# Side-chain replacements in a minibinder against head decoration protein

Target, head decoration protein: MAEKMLSEKLGEVEYDGLIAGVNPKKRVGPGVIAGPEAETTFVRGTVFAKSAKDGKLHILGTEASGGDTLTADCILIEDVTMKASMDETVAVYLAGCFNPDKLTVKDSYTMTEADKDALRMRDIVLLPVVEM

Starting binder: SEEAEKEAKLELKVKFYAYVFNTDFEDDNPDDKELRKMAKDFVKDNGGLPSFEGEFFKLFKRHFRRLARRRAHERSQ

Here is the predicted structure of the unmutated complex.
């Protein structure tokens, strides 16, 4: 059991497929993730929305409150484990070409056309990988 | 302080990703000796502490692993 599980995990790490193309060119920068209510791990490829009120990032699919607006903004480069109520500055993709099948959003959320349009306006293009 | 070092490391990490994602590396499979030199040079050139070198060696190694696999995948298409 343990040997089989380890082998399956190693096989899955070899190619993650997040980058779908060379254009638009990847642009990176810092982003501040708002401290979560509980310890949370965000994985590479998590899509964040930016708060209009304070500029902090929340996983896409988070409901805005208090008259705030959350707009799809950027994509996480590396896994991060967040402590409850502690903001963290992380590296994010600000532009690039990504496979939407490899993106992560909030559980039970489906990216809307408005979300995709917001990402496209920032030069974040979503390109499904075609098996053909 | 610990907070100042943590913040300096994070700023250096952002510079690292900006560097590697905007650099067209000719060799996608440097050996560990080359990777350690890259990490040492990067940390030094960007004002980082020598104690950061180990972490940046791992970051360079991970980047080149992903780059090599992507190029191999693209050649198989």
């Amino acid at each position: 059991m343990a040997e089989k599980m380890l082998s399956e995990k190693l096989g899955e790490v070899e190619y993650d497929g997040l980058i779908a193309g060379v254009n638009p060119k990847k642009r990176v920068g810092p982003g501040v993730i708002a401290g979560p209510e509980a310890e949370t791990t965000f994985v590479r490829g998590t899509v964040f929305a930016k708060s209009a009120k304070d500029g902090k990032l929340h996983i896409l699919g988070t409901e805005a409150s208090g008259g705030d607006t959350l707009t799809a903004d950027c994509i996480l480069i590396e896994d991060v484990t967040m402590k409850a109520s502690m903001d963290e500055t992380v590296a994010v993709y600000l532009a690039g070409c990504f496979n939407p099948d490899k993106l992560t959003v909030k559980d039970s959320y489906t990216m809307t056309e408005a979300d995709k349009d917001a990402l496209r306006m920032r030069d974040i293009v979503l390109l499904p990988v075609v098996e053909m | 302080s610990e907070e100042a070092e943590k913040e300096a490391k994070l700023e250096l990490k952002v510079k690292f990703y900006a560097y590697v994602f905007n650099t067209d590396f000719e060799d996608d499979n440097p050996d560990d000796k080359e990777l350690r030199k890259m990490a040492k040079d990067f940390v030094k050139d960007n004002g980082g502490l020598p104690s950061f070198e180990g972490e940046f060696f791992k970051l360079f190694k991970r980047h080149f692993r992903r780059l090599a696999r992507r190029r191999a995948h693209e050649r198989s298409q």

All structures, and all calls on whether binding rose, fell or held, were computed rather than measured.

## 1. Asparagine in place of Tyr17

The starting binder, the first template, could not be placed reliably on the target, so the partners of its helix 1 residue Tyr17 were unknown. The asparagine mutant was predicted to bind less strongly than the template. Its placement was also uncertain, leaving no contacts to explain the loss.

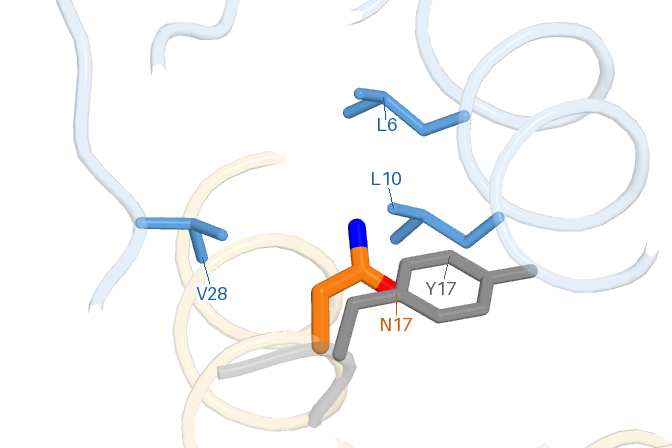
Asparagine (orange) in place of Tyr17 (gray, template superposed), with target Leu6, Leu10 and Val28 (blue). Here and below, any dashes link polar atoms that lie close in one sampled model; only those that persist from model to model count as bonds in the text.

## 2. Serine in place of Tyr17

The same tyrosine gave way to a small, polar serine. Predicted target binding was diminished. The binding mode remained unresolved, as did the cause.

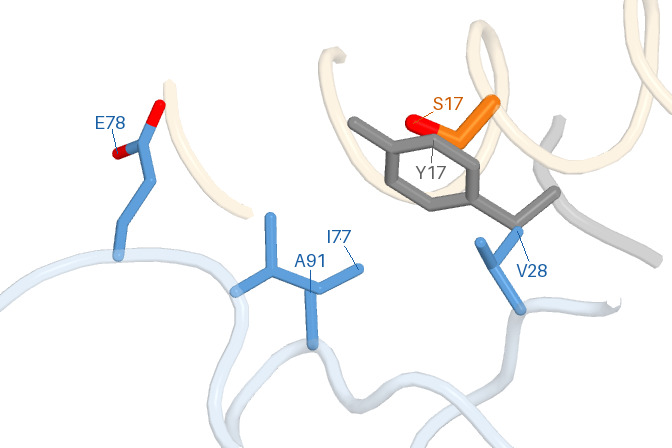
Serine in place of Tyr17, with target Val28, Ile77, Glu78 and Ala91.

## 3. Isoleucine in place of Ala18

Isoleucine added bulk to helix 1 at Ala18, whose contacts were likewise unknown. The mutant was classed computationally as affinity-reducing. No dependable structure emerged to show why.

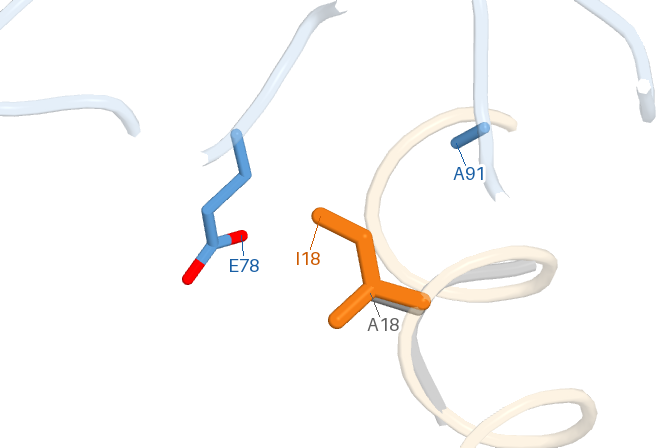
Isoleucine in place of Ala18, with target Glu78 and Ala91.

## 4. Serine in place of Val14

Val14, also in helix 1 and without assignable partners, became serine. In this binder, the replacement reduced predicted binding. Lost hydrophobic surface may have mattered, but the model was too uncertain to tell.

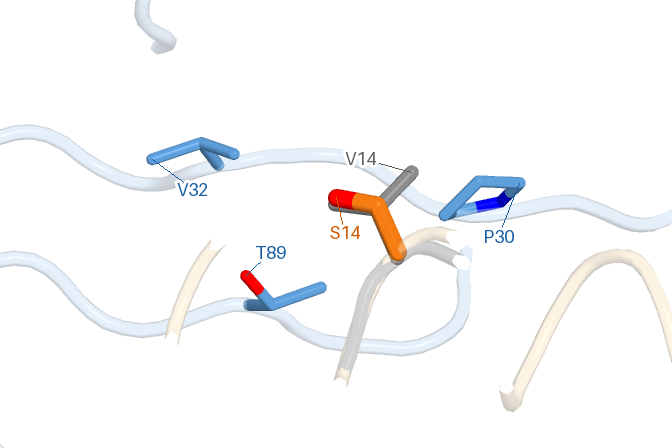
Serine in place of Val14, with target Pro30, Val32 and Thr89.

## 5. Glutamate in place of Arg70

Glutamate reversed the charge at Arg70 in helix 3, where contacts were undefined. Owing to this replacement, the modelled complex strengthened greatly, and the mutant became the template. The binder now took a well-defined position, with Glu70 against target Tyr15. The negative charge may have eased repulsion among the binder's nearby arginines, steadying this stretch of helix.

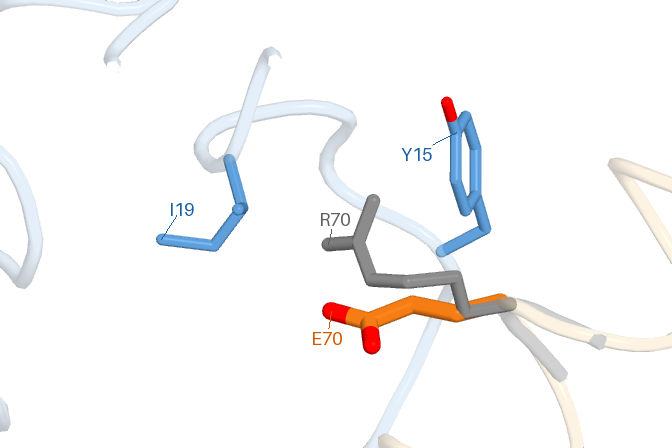
Glutamate in place of Arg70, with target Tyr15 and Ile19.

## 6. Leucine in place of Tyr17

In the new template, Tyr17 lay against target Val28, Ile77, Glu78 and Ala91. The leucine mutant was predicted to bind far less strongly. It lost its defined placement, suggesting that hydrophobicity without the ring's reach and flat shape was insufficient for this patch.

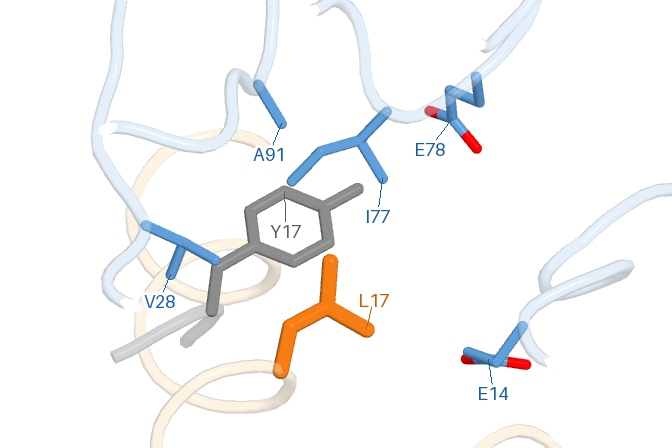
Leucine in place of Tyr17, with target Val28, Ile77, Glu78 and Ala91.

## 7. Tyrosine in place of Phe21

Tyrosine added a hydroxyl to Phe21, a helix 1 residue touching target Lys26, Val28, Ile77 and Tyr93. Computed binding was diminished. The new ring hydrogen-bonded to target Tyr93 and kept its other partners except Ile77, while binder Tyr17 gained a hydrogen bond to target Glu78. These bonds perhaps failed to repay the cost of taking the hydroxyl out of water.

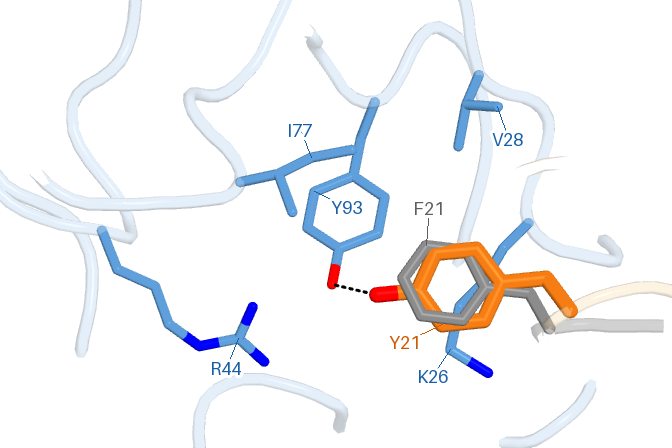
Tyrosine in place of Phe21, with target Lys26, Val28, Ile77 and Tyr93.

## 8. Asparagine in place of Tyr17

This replacement recurred on the Glu70 template, removing the ring that met target Val28, Ile77, Glu78 and Ala91. The prediction classed it as strongly affinity-reducing. The binder could no longer be placed reliably, probably because a short polar amide could not cover that largely nonpolar surface.

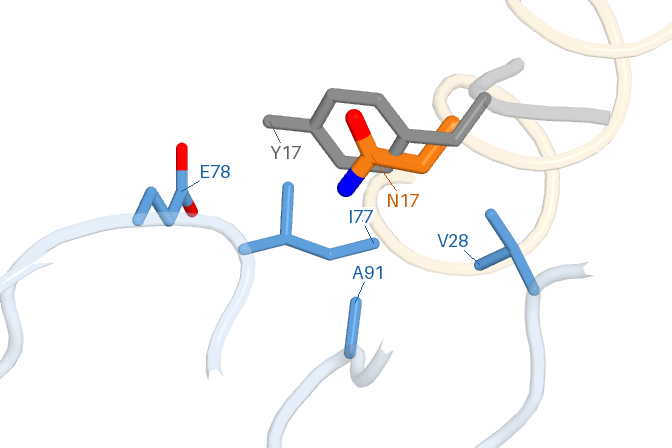
Asparagine in place of Tyr17, with target Val28, Ile77, Glu78 and Ala91.

## 9. Asparagine in place of Arg66

Arg66 in helix 3 formed a salt bridge with target Glu78 and touched target Val13 and Arg44, despite the latter's like charge. Asparagine here sharply reduced predicted binding. It only grazed target Tyr15, and the binder shifted. Binder Tyr17 gained a hydrogen bond to target Glu78, but binder Arg69 lost its bond to the target's Val13 backbone, and binder Glu70 and His73 left target Tyr15. The arginine apparently helped hold helix 3 in register.

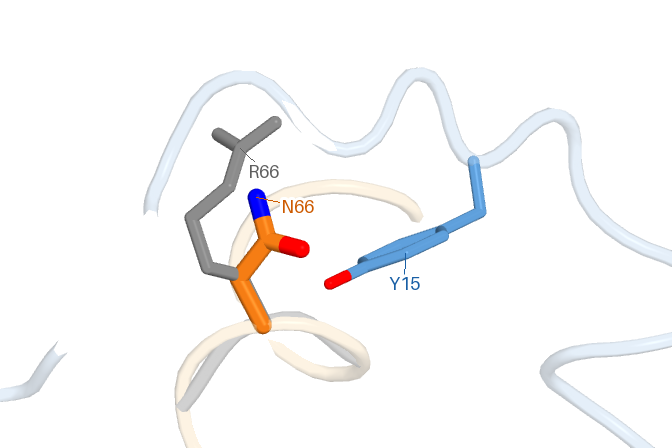
Asparagine in place of Arg66, with target Tyr15.

## 10. Lysine in place of Arg66

Lysine retained the positive charge with which Arg66 paired with target Glu78. With this replacement, the modelled complex weakened greatly. Lys66 stayed near the positive target Arg44 without forming the salt bridge, and both it and binder Arg62 lost contact with target Val13. Binder Tyr17 again hydrogen-bonded to target Glu78. Arginine's length and broad guanidinium group seemed to matter beyond charge alone.

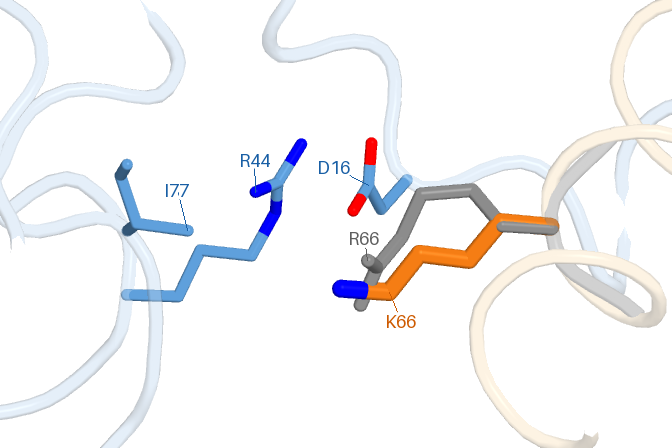
Lysine in place of Arg66, with target Asp16, Arg44 and Ile77.

## 11. Valine in place of Glu70

Glu70 rested against target Tyr15. The valine mutant was expected to bind far less strongly than the template. Its position on the target was uncertain, as it had been with arginine. Both lack the negative charge, which may have been decisive, and valine also suits helices poorly.

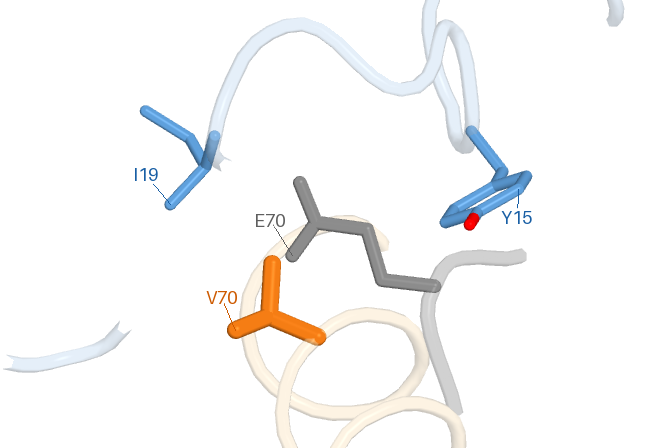
Valine in place of Glu70, with target Tyr15 and Ile19.

## 12. Isoleucine in place of Leu10

Binder Leu10 in helix 1, which touched target Thr89 and Val90, became its isomer. Predicted target binding was enhanced, and the replacement joined Glu70 in the template. Ile10 contacted only Thr89. Its branching may have fitted the target strand better, though the contacts did not explain the gain.

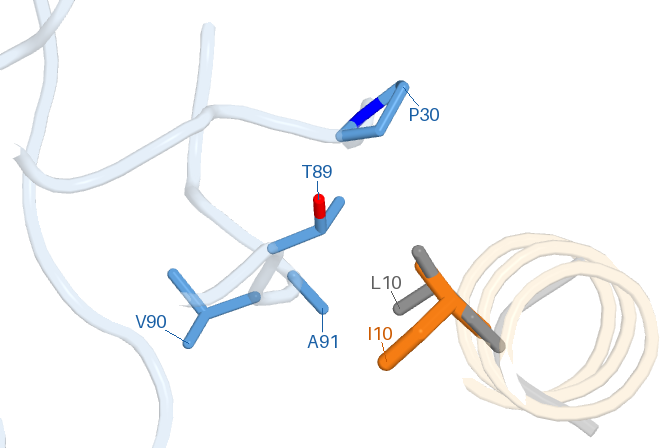
Isoleucine in place of Leu10, with target Pro30, Thr89, Val90 and Ala91.

## 13. Alanine in place of Arg69

Arg69 in helix 3 hydrogen-bonded to the backbone of target Val13 and leaned on target Tyr15. The alanine mutant was classed computationally as affinity-enhancing and became the template. Ala69 gave up the bond but still met Tyr15. A small, helix-favoring residue plausibly kept that contact without the cost of immobilizing a long, charged chain.

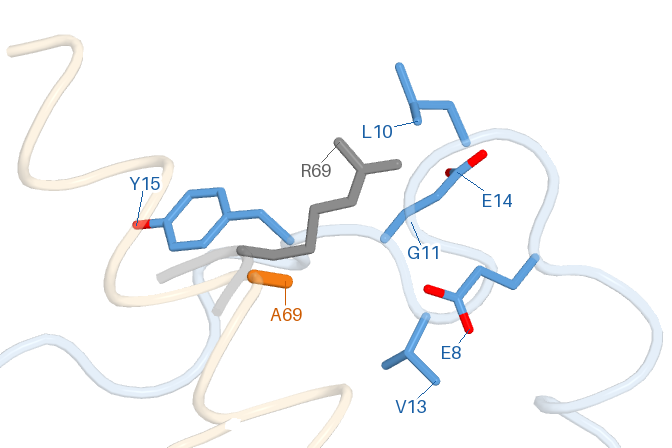
Alanine in place of Arg69, with target Val13, Glu14 and Tyr15.

## 14. Valine in place of Phe21

Phe21 spanned target Lys26, Val28, Ile77 and Tyr93. In this binder, valine did not appreciably alter predicted binding, and the template kept phenylalanine. Val21 reached only target Lys26, but binder Ala18 now met target Val28, while binder Asn22 touched target Lys25 and hydrogen-bonded to the Lys26 backbone. These neighbors may have compensated for the missing ring.

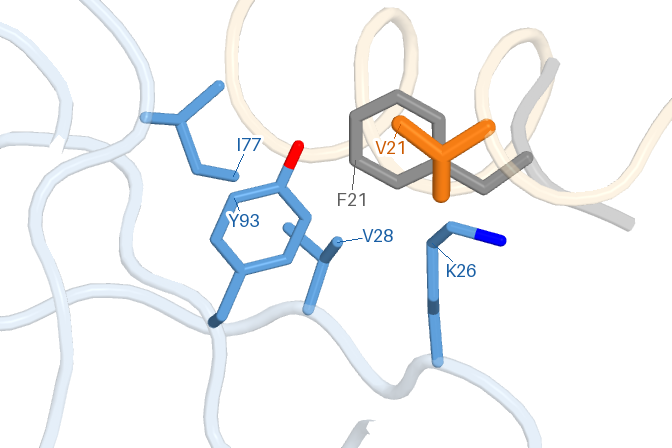
Valine in place of Phe21, with target Lys26, Val28, Ile77 and Tyr93.

## 15. Tyrosine in place of Arg62

Arg62 in helix 3 lay against target Glu78 in a salt bridge. Owing to the tyrosine replacement, the modelled complex weakened. The ring met target Leu10 and Val13 instead, nonpolar contacts that were apparently worth less than the charge pair.

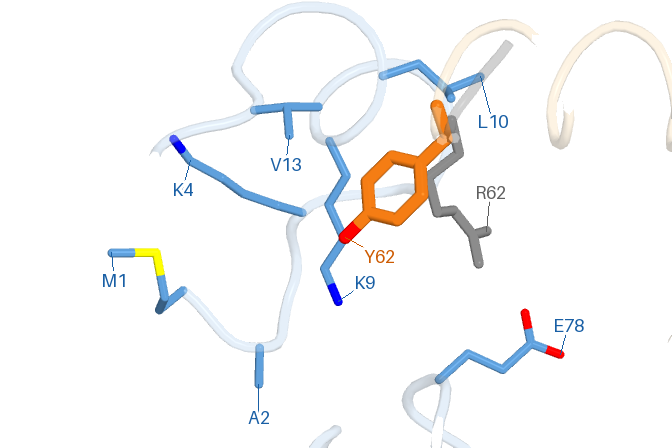
Tyrosine in place of Arg62, with target Leu10, Val13 and Glu78.

## 16. Arginine in place of His73

His73, late in helix 3, touched target Tyr15. The arginine mutant was predicted to bind far less strongly than the template. Arg73 still met Tyr15, but the binder moved: its Phe21 left target Ile77, and its Arg65 and Arg66 left target Val13. Binder Arg65 gained a salt bridge to target Glu14, and binder Tyr17 a hydrogen bond to target Glu78. Accommodating the longer, charged side chain may have disturbed packing along both helices.

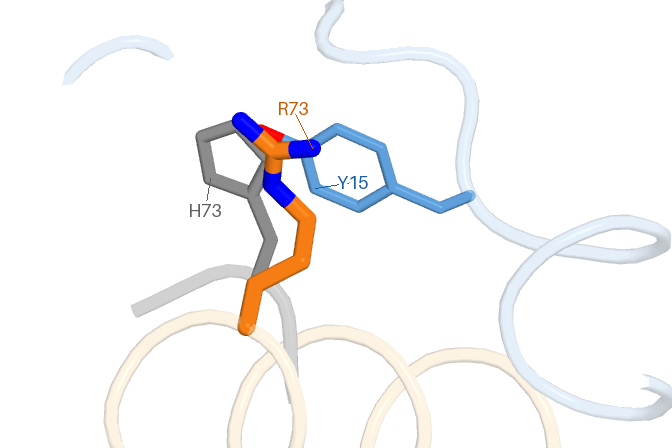
Arginine in place of His73, with target Tyr15.

## The final template and what the target favors

The best design carried isoleucine in place of Leu10, alanine in place of Arg69 and glutamate in place of Arg70. It had a well-defined modelled interface and was predicted to bind far more strongly than the starting binder.

Final binder: SEEAEKEAKIELKVKFYAYVFNTDFEDDNPDDKELRKMAKDFVKDNGGLPSFEGEFFKLFKRHFRRLAAERAHERSQ

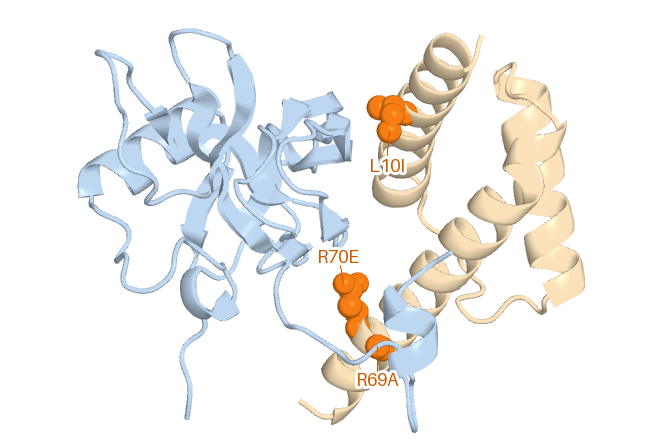
The final complex, with the target pale blue, the binder pale orange and the replaced side chains as orange spheres.

On binder helix 1, the predictions favor a largely hydrophobic face against the target's strands: Ile10 on target Thr89, Val14 over target Val28 to Pro30 and Ala91, and especially Tyr17 across target Val28, Ile77, Glu78 and Ala91. Binder position 21 accepts phenylalanine or valine, and binder Lys6 pairs with target Glu88.

On helix 3, they favor arginines facing acidic target loops, with Arg62 and Arg66 on target Glu78 and Arg65 on target Glu12. Around target Tyr15, they prefer the binder's small Ala69, acidic Glu70 and compact His73 ring.

They disfavor giving up the binder's ring at 17, adding a hydroxyl at 21, losing either salt bridge to target Glu78, and placing valine at 70 or arginine at 69, 70 or 73. An extra hydrogen bond is a poor guide on its own, since the one from binder Tyr17 to target Glu78 appeared only in mutants predicted to bind less strongly.